# Designing an antibody against a ComEA family protein

The target is a ComEA family DNA-binding protein from a Methylococcaceae bacterium. Its site combines helical surfaces, rich in charged side chains, with neighbouring loops and the end of the chain.

Target sequence: MIKYFIFLLFFSITLHAEPININTSNATEVANALNGIGLKKANAIIDFREKNGPFSSLNELTRVKGIGQKTLNKNQHNINFANP

The binder is an antibody Fv, with residues numbered sequentially along each chain.

Starting sequences: VH: EVQLQESGPSLVKPSQTLSLTCSVTGDTETDLLSSWIRKFPGNKLEYMGYIRYDGITYYHPSLKSRISITRDTSKNQYYLQLNSVTTEDTATYYCARGMPYYWGQGTSVTVSS VL: DIVLTQSPATLSVTPGDSVSLSCRASQSSSNNHHWYQQKSHESPRLLIKYANQLASGIPSRFSGSGSGTDFTLSINSVETEDFGMYFCQQKNYWLVTFGGGTKLEIK

Predicted starting complex, target first:
């Protein structure tokens, strides 16, 4: 009984999406992964990154039009910007 | 309208340092990447590197030991320094900004003794 | 390193022809793939961004397609002003590579 419960917990954990790398993902991947960020905002993130270079900090995302601190707070645990 | 203009020597001797300046005038998109790109004889383009608005740089791996990109925001200028040049560094050098969207006219640099 | 292979190296056409230029990447770019035109004695200019988006001020006869590793630039009804070099570019976050170019020349 408890053995199957632990197995289901591990299975559930392994099915969770990895944090998205904001510097390598495309707009569709960003929009699918982040709450409150649709394709229009995801395209704005990509455009900022391509014009200004890869993001150097999580807070830099608030420089993208339409992305404020509330949106960042909702998603900060799902965002990775580290260099691979 | 944004204008970029390269300036510097057209002839540099082997083992010396190539130094170029990009002067930016016009529109005020201050956050755009400031990059250097060169075109070799034979029409091959190489993206040499960039400097971000916050000063963070990226350099092409093949140039990393010899290249430096710097800026002076008070003069609206940014610079290329390429150390220890050889004849293989003979190219037309472009400064560029954005993806790039804006390109300078290019300056021809010959490395020859 | 990413290698971009453009083909053909040279394409000879008559004005009015429709043509396609190929760019194959050694690694996927998540559509961070762009196309530039360079006419003789001019600086490059951006034509297509993000594989299929027309850059500002570029005529609608230009279009881009493809994803993953295979990308195509198409020109419907080539005009005399279109002759010159065409370069693809791929950005894989900080790694930026240009292809070897395709020369579009008059037949």

None of these binders has been made or assayed; all structures and outcomes are computed. Each variant is built from, and compared with, the best design so far, called the template.

## CDR-H1, CDR-H2 and their light-chain neighbours

The first variant changes heavy-chain Leu33 to Phe, in CDR-H1, and underperforms in silico. Both residues lie against target Lys51, Asn52 and Gly53, where a helix ends, and form a backbone hydrogen bond with Lys51. However, heavy-chain Arg52 loses its bonds to the backbone of target Asn52 and Gly53, and light-chain Lys91 loses a salt bridge to target Glu50. The larger ring may displace its neighbours.

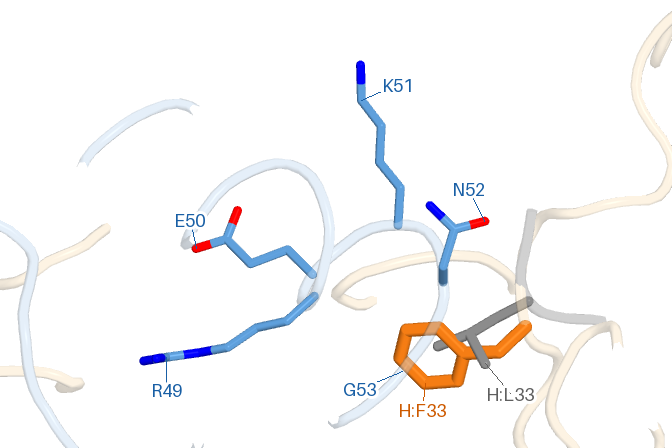
Heavy-chain Leu33 to Phe beside target Lys51, Asn52 and Gly53, with the old side chain gray, the new one orange and target residues blue. Throughout, dashed lines are the polar contacts of just the one model drawn; a bond that most other predictions lack is treated as absent in the text.

Changing heavy-chain Leu33 to Asn, heavy-chain Arg52 to Asn and light-chain Tyr93 to Gly together is expected to reduce affinity sharply. The edits remove leucine's nonpolar surface, arginine's charge opposite target Glu60, and a ring resting on target Thr24 and Pro84. No reliable binding arrangement emerges, and the loss cannot be assigned to one edit.

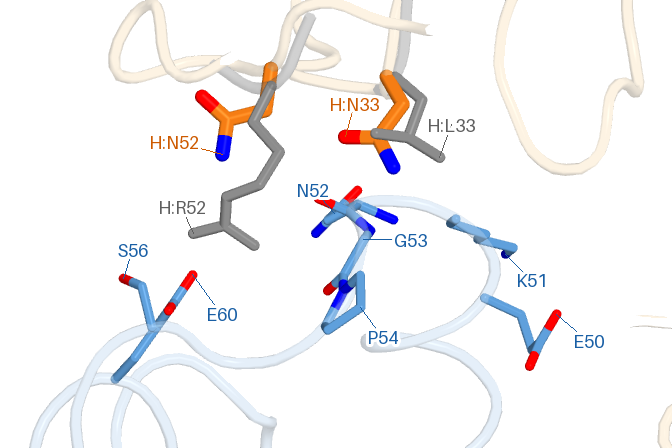
Heavy-chain Leu33 to Asn and Arg52 to Asn, overlaid on the template's pose near target Asn52, Gly53 and Glu60.

The next variant, heavy-chain Asp31 to Asn with heavy-chain Tyr53 to Ser, underperforms in silico. Position 31 trades a salt bridge with target Arg63 for a hydrogen bond. In CDR-H2, the tyrosine both lies against and hydrogen-bonds to target Glu60 and Arg63, whereas serine makes no lasting contact, probably because it is too short.

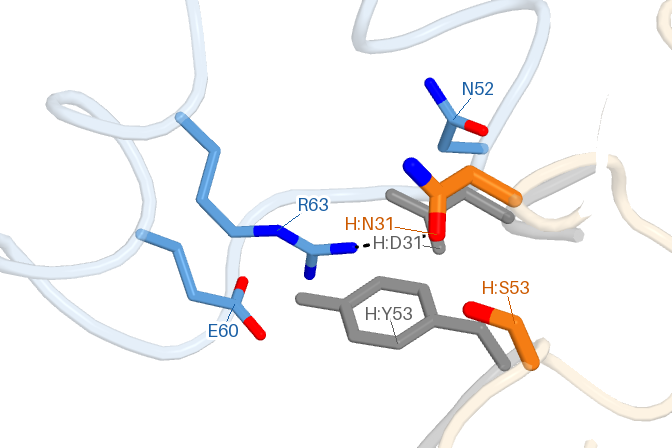
Heavy-chain Asp31 to Asn and Tyr53 to Ser, with target Asn52, Glu60 and Arg63.

Pairing heavy-chain Tyr50 to Val with light-chain Ser30 to Gly is expected to reduce affinity greatly. The tyrosine only grazes target Pro54, as the serine does target Thr24, Asn26 and Glu29, yet the variant cannot be placed with confidence. Such light contacts do not explain the loss; either residue might help shape its own loop.

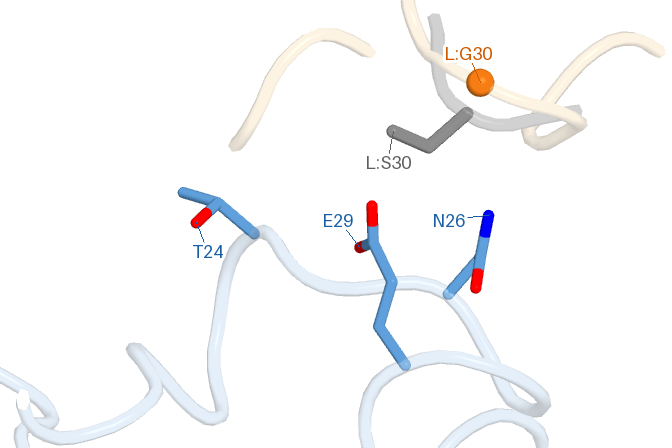
Light-chain Ser30 to Gly, overlaid on the template's pose near target Thr24, Asn26 and Glu29.

A variant combining heavy-chain Asp31 to Met, heavy-chain Leu32 to Tyr and light-chain Asn32 to Arg roughly matches the template in silico. Methionine replaces the salt bridge with packing against target Phe48 and Arg63, and tyrosine takes over leucine's contact with target Lys51. The new arginine sits near the like charge of target Arg49. Gains and losses may cancel, and the edits are not kept.

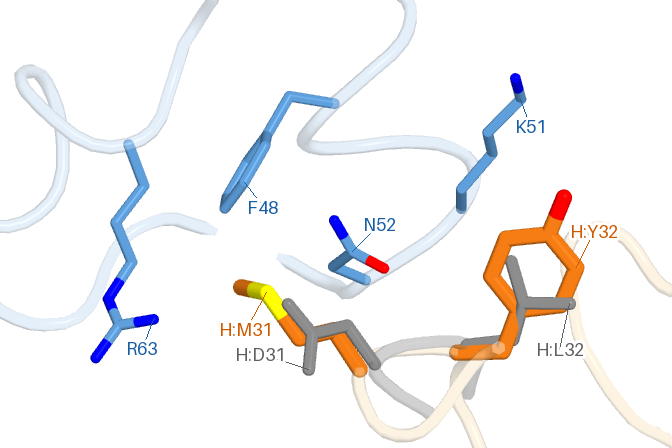
Heavy-chain Asp31 to Met and Leu32 to Tyr, with target Phe48, Lys51 and Arg63.

With heavy-chain Arg52 changed to Glu, the design underperforms severely in silico. Arginine pairs with target Glu60 and hydrogen-bonds to target Ser56 and the backbone of target Asn52, Gly53 and Pro54. The variant has no dependable pose, plausibly because glutamate cannot donate hydrogen bonds to backbone carbonyls and would repel Glu60.

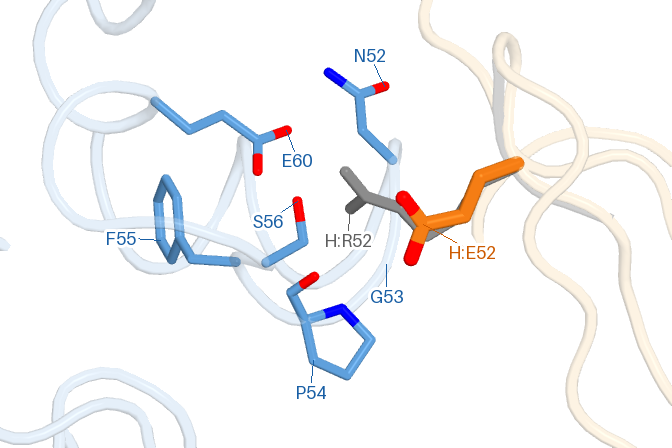
Heavy-chain Arg52 to Glu, overlaid on the template's pose near target Pro54, Ser56 and Glu60.

Heavy-chain Asp31 to Ser is expected to leave affinity about unchanged. The salt bridge with target Arg63 gives way to a hydrogen bond with target Asn52. Together with the methionine variant, this suggests that the bridge is dispensable, as solvent-exposed ion pairs often are. The starting design remains the template.

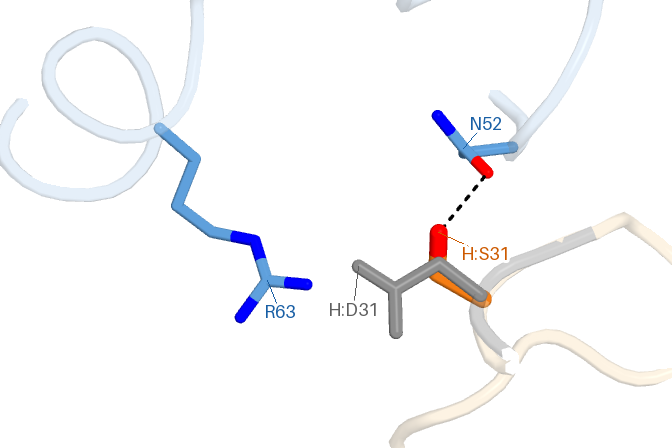
Heavy-chain Asp31 to Ser, with target Asn52 and Arg63.

## The CDR3 loops and the target's helix end

In CDR-H3, heavy-chain Tyr101 to Arg outperforms the template in silico and is carried forward. Tyrosine rests against target Lys51, while arginine has no persistent partner; elsewhere, light-chain His34 gains a hydrogen bond to target Glu50. These contacts do not readily explain the gain, although longer-range attraction to target Asp47 and Glu50 might contribute.

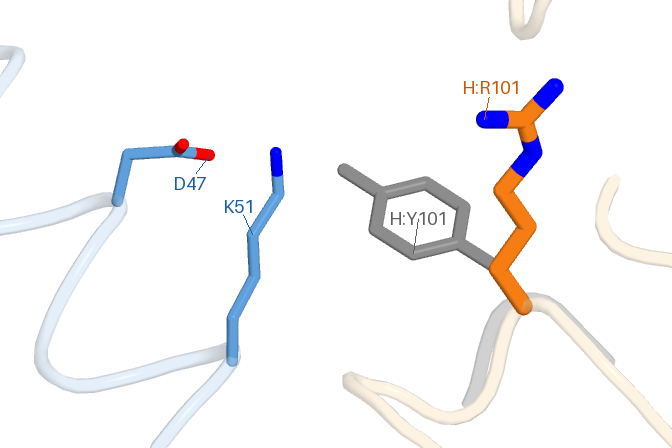
Heavy-chain Tyr101 to Arg, with target Asp47 and Lys51.

On this new template, heavy-chain Arg52 to Asn alone is expected to reduce affinity. The short, neutral amide only brushes target Asn52, giving up the backbone hydrogen bonds and the salt bridge to target Glu60. New contacts elsewhere, including light-chain Lys49 with target Asp47, do not compensate. This position appears to need reach and positive charge.

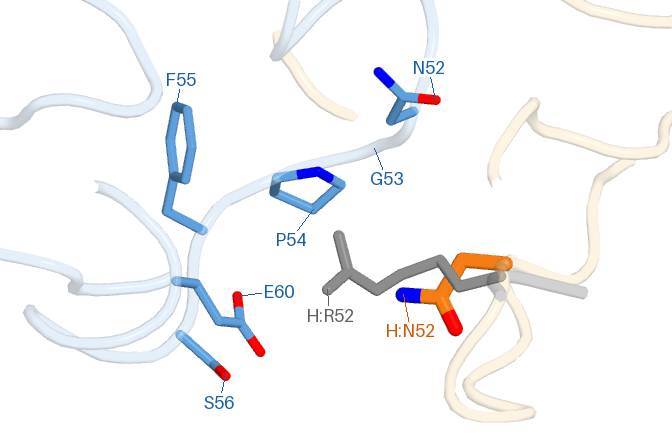
Heavy-chain Arg52 to Asn, with target Asn52, Pro54 and Glu60.

Light-chain Tyr93 to Phe, in CDR-L3, makes little difference in silico and is not retained. The ring still touches target Asn23 and Pro84, but exchanges target Thr24 for Pro54 and Asn83. The hydroxyl therefore seems to contribute little.

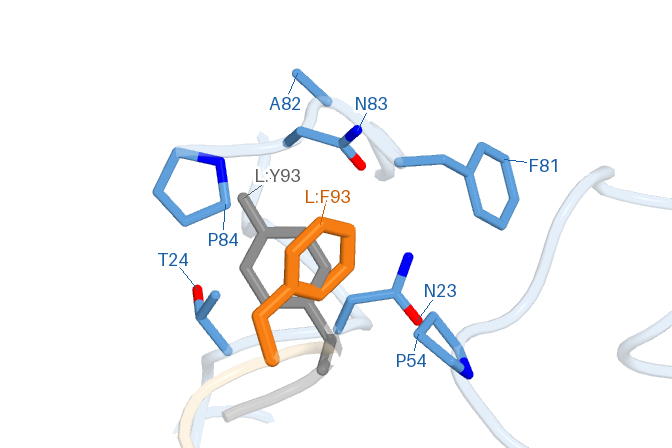
Light-chain Tyr93 to Phe, with target Asn23, Thr24, Pro54, Asn83 and Pro84.

No clear change in affinity is expected from heavy-chain Met99 to Tyr. In the template, this CDR-H3 methionine only skims target Glu50 and Lys51; tyrosine leans on Lys51 and hydrogen-bonds to target Asp47. Heavy-chain Glu29 also gains a salt bridge to Lys51, while light-chain His34 loses its bond to Glu50. New contacts need not bring a net gain, and methionine stays.

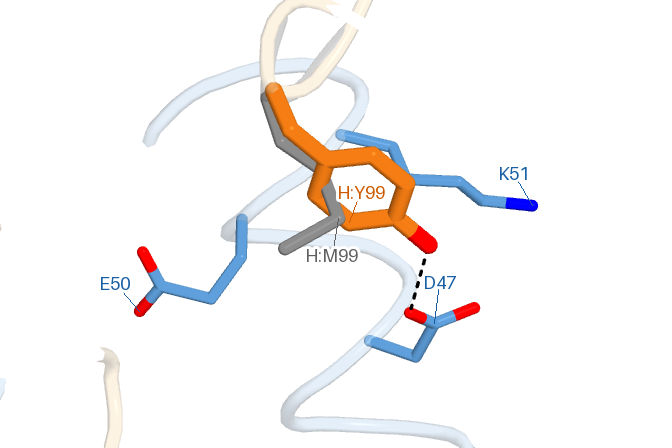
Heavy-chain Met99 to Tyr, with target Asp47, Glu50 and Lys51.

Heavy-chain Tyr53 to Gly underperforms by a wide margin in silico. The packing and hydrogen bonds with target Glu60 and Arg63 disappear. Neighbouring heavy-chain Arg52 also loses part of its hold on the target backbone and ends up near the positive charge of target Arg63. The ring probably both supplies contact surface and organizes CDR-H2, which glycine would make more flexible.

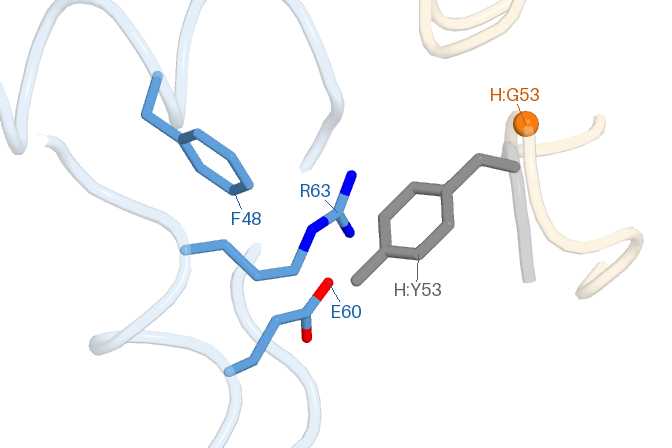
Heavy-chain Tyr53 to Gly, with target Phe48, Glu60 and Arg63.

Changing heavy-chain Leu33 to Asp is expected to reduce affinity substantially. Leucine covers target Lys51, Asn52 and Gly53, whereas the variant finds no convincing pose. A carboxylate is costly to remove from water and may be repelled by the carbonyls at the helix end. Taken with the phenylalanine result, this suggests that both size and nonpolar character matter.

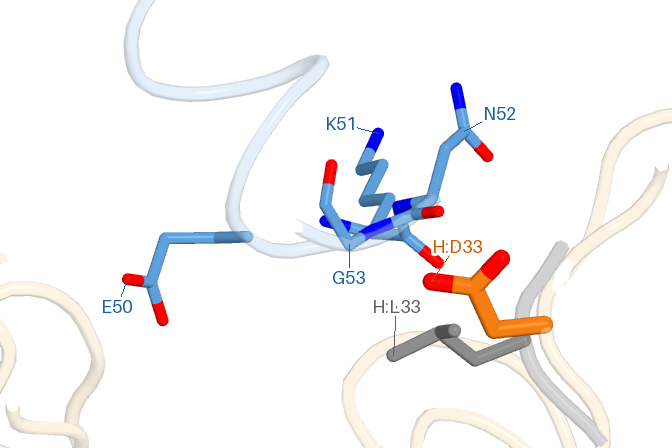
Heavy-chain Leu33 to Asp, overlaid on the template's pose near target Lys51, Asn52 and Gly53.

## Both chains around target Glu50 and Pro54

The variant joining heavy-chain Tyr53 to Phe with light-chain Tyr93 to Asp outperforms the template in silico and replaces it. Phenylalanine still lies against target Glu60, but loses the hydrogen bonds and the contact with target Arg63. Aspartate retains only the contact with target Thr24. Meanwhile, heavy-chain Tyr50 and Arg52 settle against target Pro54, and light-chain Trp94 bonds to the backbone of target Asn23. This rearrangement may account for the gain, but neither edit can be credited alone.

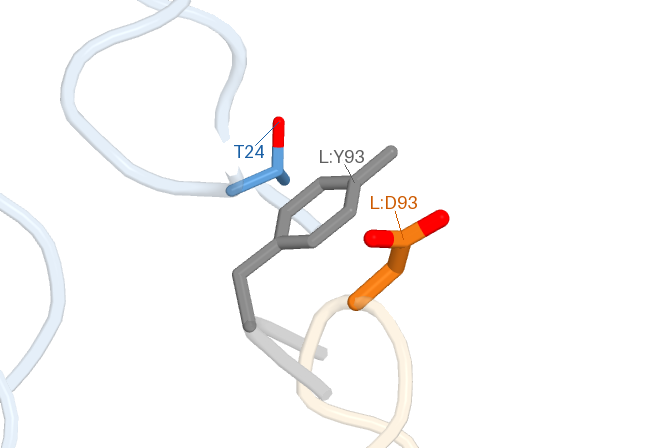
Light-chain Tyr93 to Asp beside target Thr24, with the previous binder overlaid on the new pose.

Heavy-chain Tyr50 to Leu together with light-chain Tyr50 to Arg strongly underperforms in silico. Leucine loses the contact with target Pro54. In CDR-L2, arginine forms a salt bridge with target Asp47 and a hydrogen bond with target Asn43, but gives up tyrosine's packing against target Ile46 and Glu50. Light-chain Lys91 also loses its bridge to Glu50. Either ring could be the important one, and the new ion pair does not offset the losses.

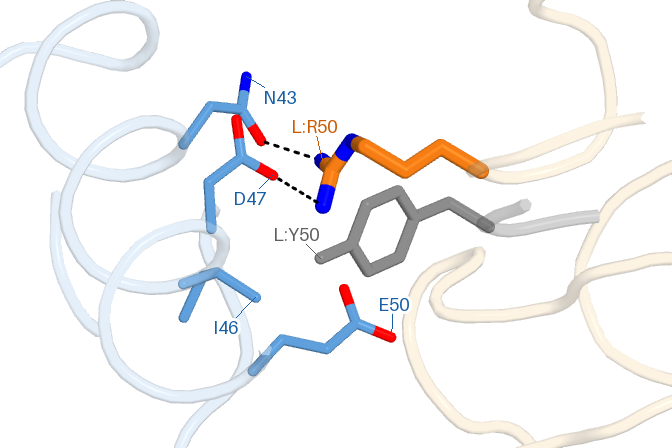
Light-chain Tyr50 to Arg, with target Asn43, Ile46, Asp47 and Glu50.

Next come heavy-chain Arg52 to Lys, heavy-chain Phe53 back to Tyr and light-chain His33 to Leu. Together they are expected to enhance affinity, and all enter the template. Lysine keeps the salt bridge to target Glu60 and the bond to the backbone of target Pro54, though not arginine's wider network. Tyrosine restores the hydrogen bonds to target Glu60 and Arg63, nestling against both and against target Phe48 and Asn52. Light-chain position 33 has no stable target contact before or after, so any effect is presumably indirect. The edits' shares cannot be separated.

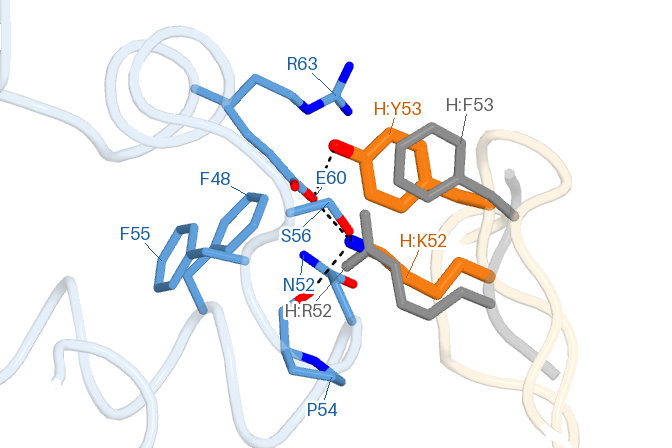
Heavy-chain Arg52 to Lys and Phe53 to Tyr, with target Phe48, Pro54, Glu60 and Arg63.

Light-chain Val96 to Trp, in CDR-L3, outperforms the template in silico and is kept. Valine makes no sustained contact, whereas the much larger indole reaches target Pro54. Proline rings pack well against aromatic faces, which probably explains the benefit of this single edit.

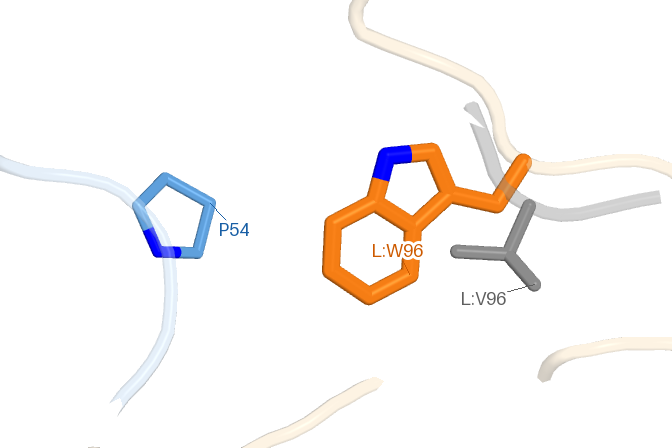
Light-chain Val96 to Trp, with target Pro54.

Combining heavy-chain Leu33 to Tyr, light-chain Asn31 to Asp and light-chain Lys91 to Ser is expected to reduce affinity markedly. Tyrosine covers the helix end but loses the backbone hydrogen bond with target Lys51, and heavy-chain Tyr53 parts from target Phe48. Aspartate gains a hydrogen bond to target Asn26, while serine, like the lysine before it, only grazes target Thr24. Crowding at heavy-chain position 33 would fit the earlier phenylalanine result, though the other edits may contribute.

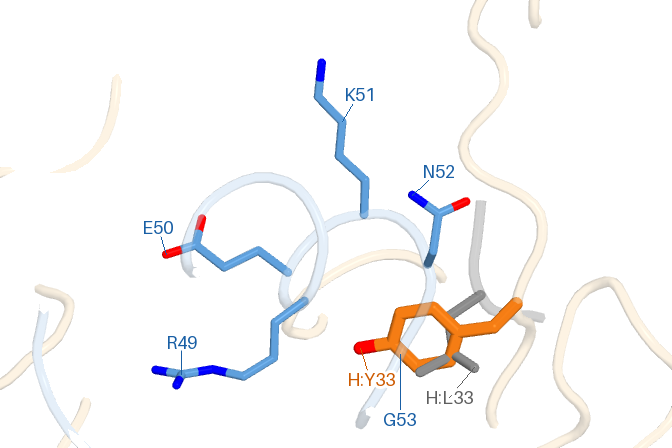
Heavy-chain Leu33 to Tyr, with target Lys51, Asn52 and Gly53.

## The interface as a whole

The best design is the template that includes light-chain Val96 to Trp. It also carries heavy-chain Arg52 to Lys and Tyr101 to Arg, and light-chain His33 to Leu and Tyr93 to Asp. It far outperforms the starting design in silico, and its interface is predicted with confidence.

Final sequences: VH: EVQLQESGPSLVKPSQTLSLTCSVTGDTETDLLSSWIRKFPGNKLEYMGYIKYDGITYYHPSLKSRISITRDTSKNQYYLQLNSVTTEDTATYYCARGMPRYWGQGTSVTVSS VL: DIVLTQSPATLSVTPGDSVSLSCRASQSSSNNLHWYQQKSHESPRLLIKYANQLASGIPSRFSGSGSGTDFTLSINSVETEDFGMYFCQQKNDWLWTFGGGTKLEIK

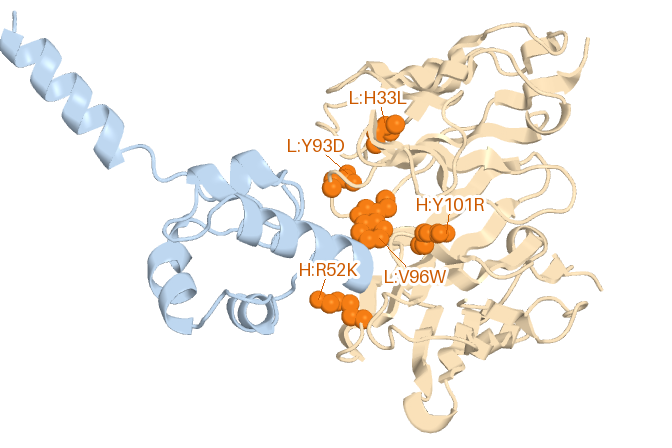
The whole final complex, with the target pale blue, the binder pale orange and side chains that differ from the start as orange spheres.

The predictions favor a binder that grips the target's helix end and the stretch that follows it. Heavy-chain position 52 needs a long, positive side chain, lysine or arginine, to reach target Glu60 and the loop backbone. Heavy-chain position 53 needs an aromatic ring against Glu60, with tyrosine also bonding to target Arg63. Heavy-chain position 33 does best with leucine, nonpolar and moderate in size, its backbone bonded to target Lys51. Tryptophan at light-chain position 96 adds packing against target Pro54, and arginine is preferred to tyrosine at heavy-chain position 101 for less evident reasons.

Heavy-chain positions 31 and 99 and light-chain position 93 appear more tolerant. Keeping Tyr50 in each chain is prudent, although each is replaced only alongside other edits. The predictions argue against acidic residues at heavy-chain positions 33 and 52, a bulky ring at 33, a short neutral side chain at 52, and loss of the ring at 53.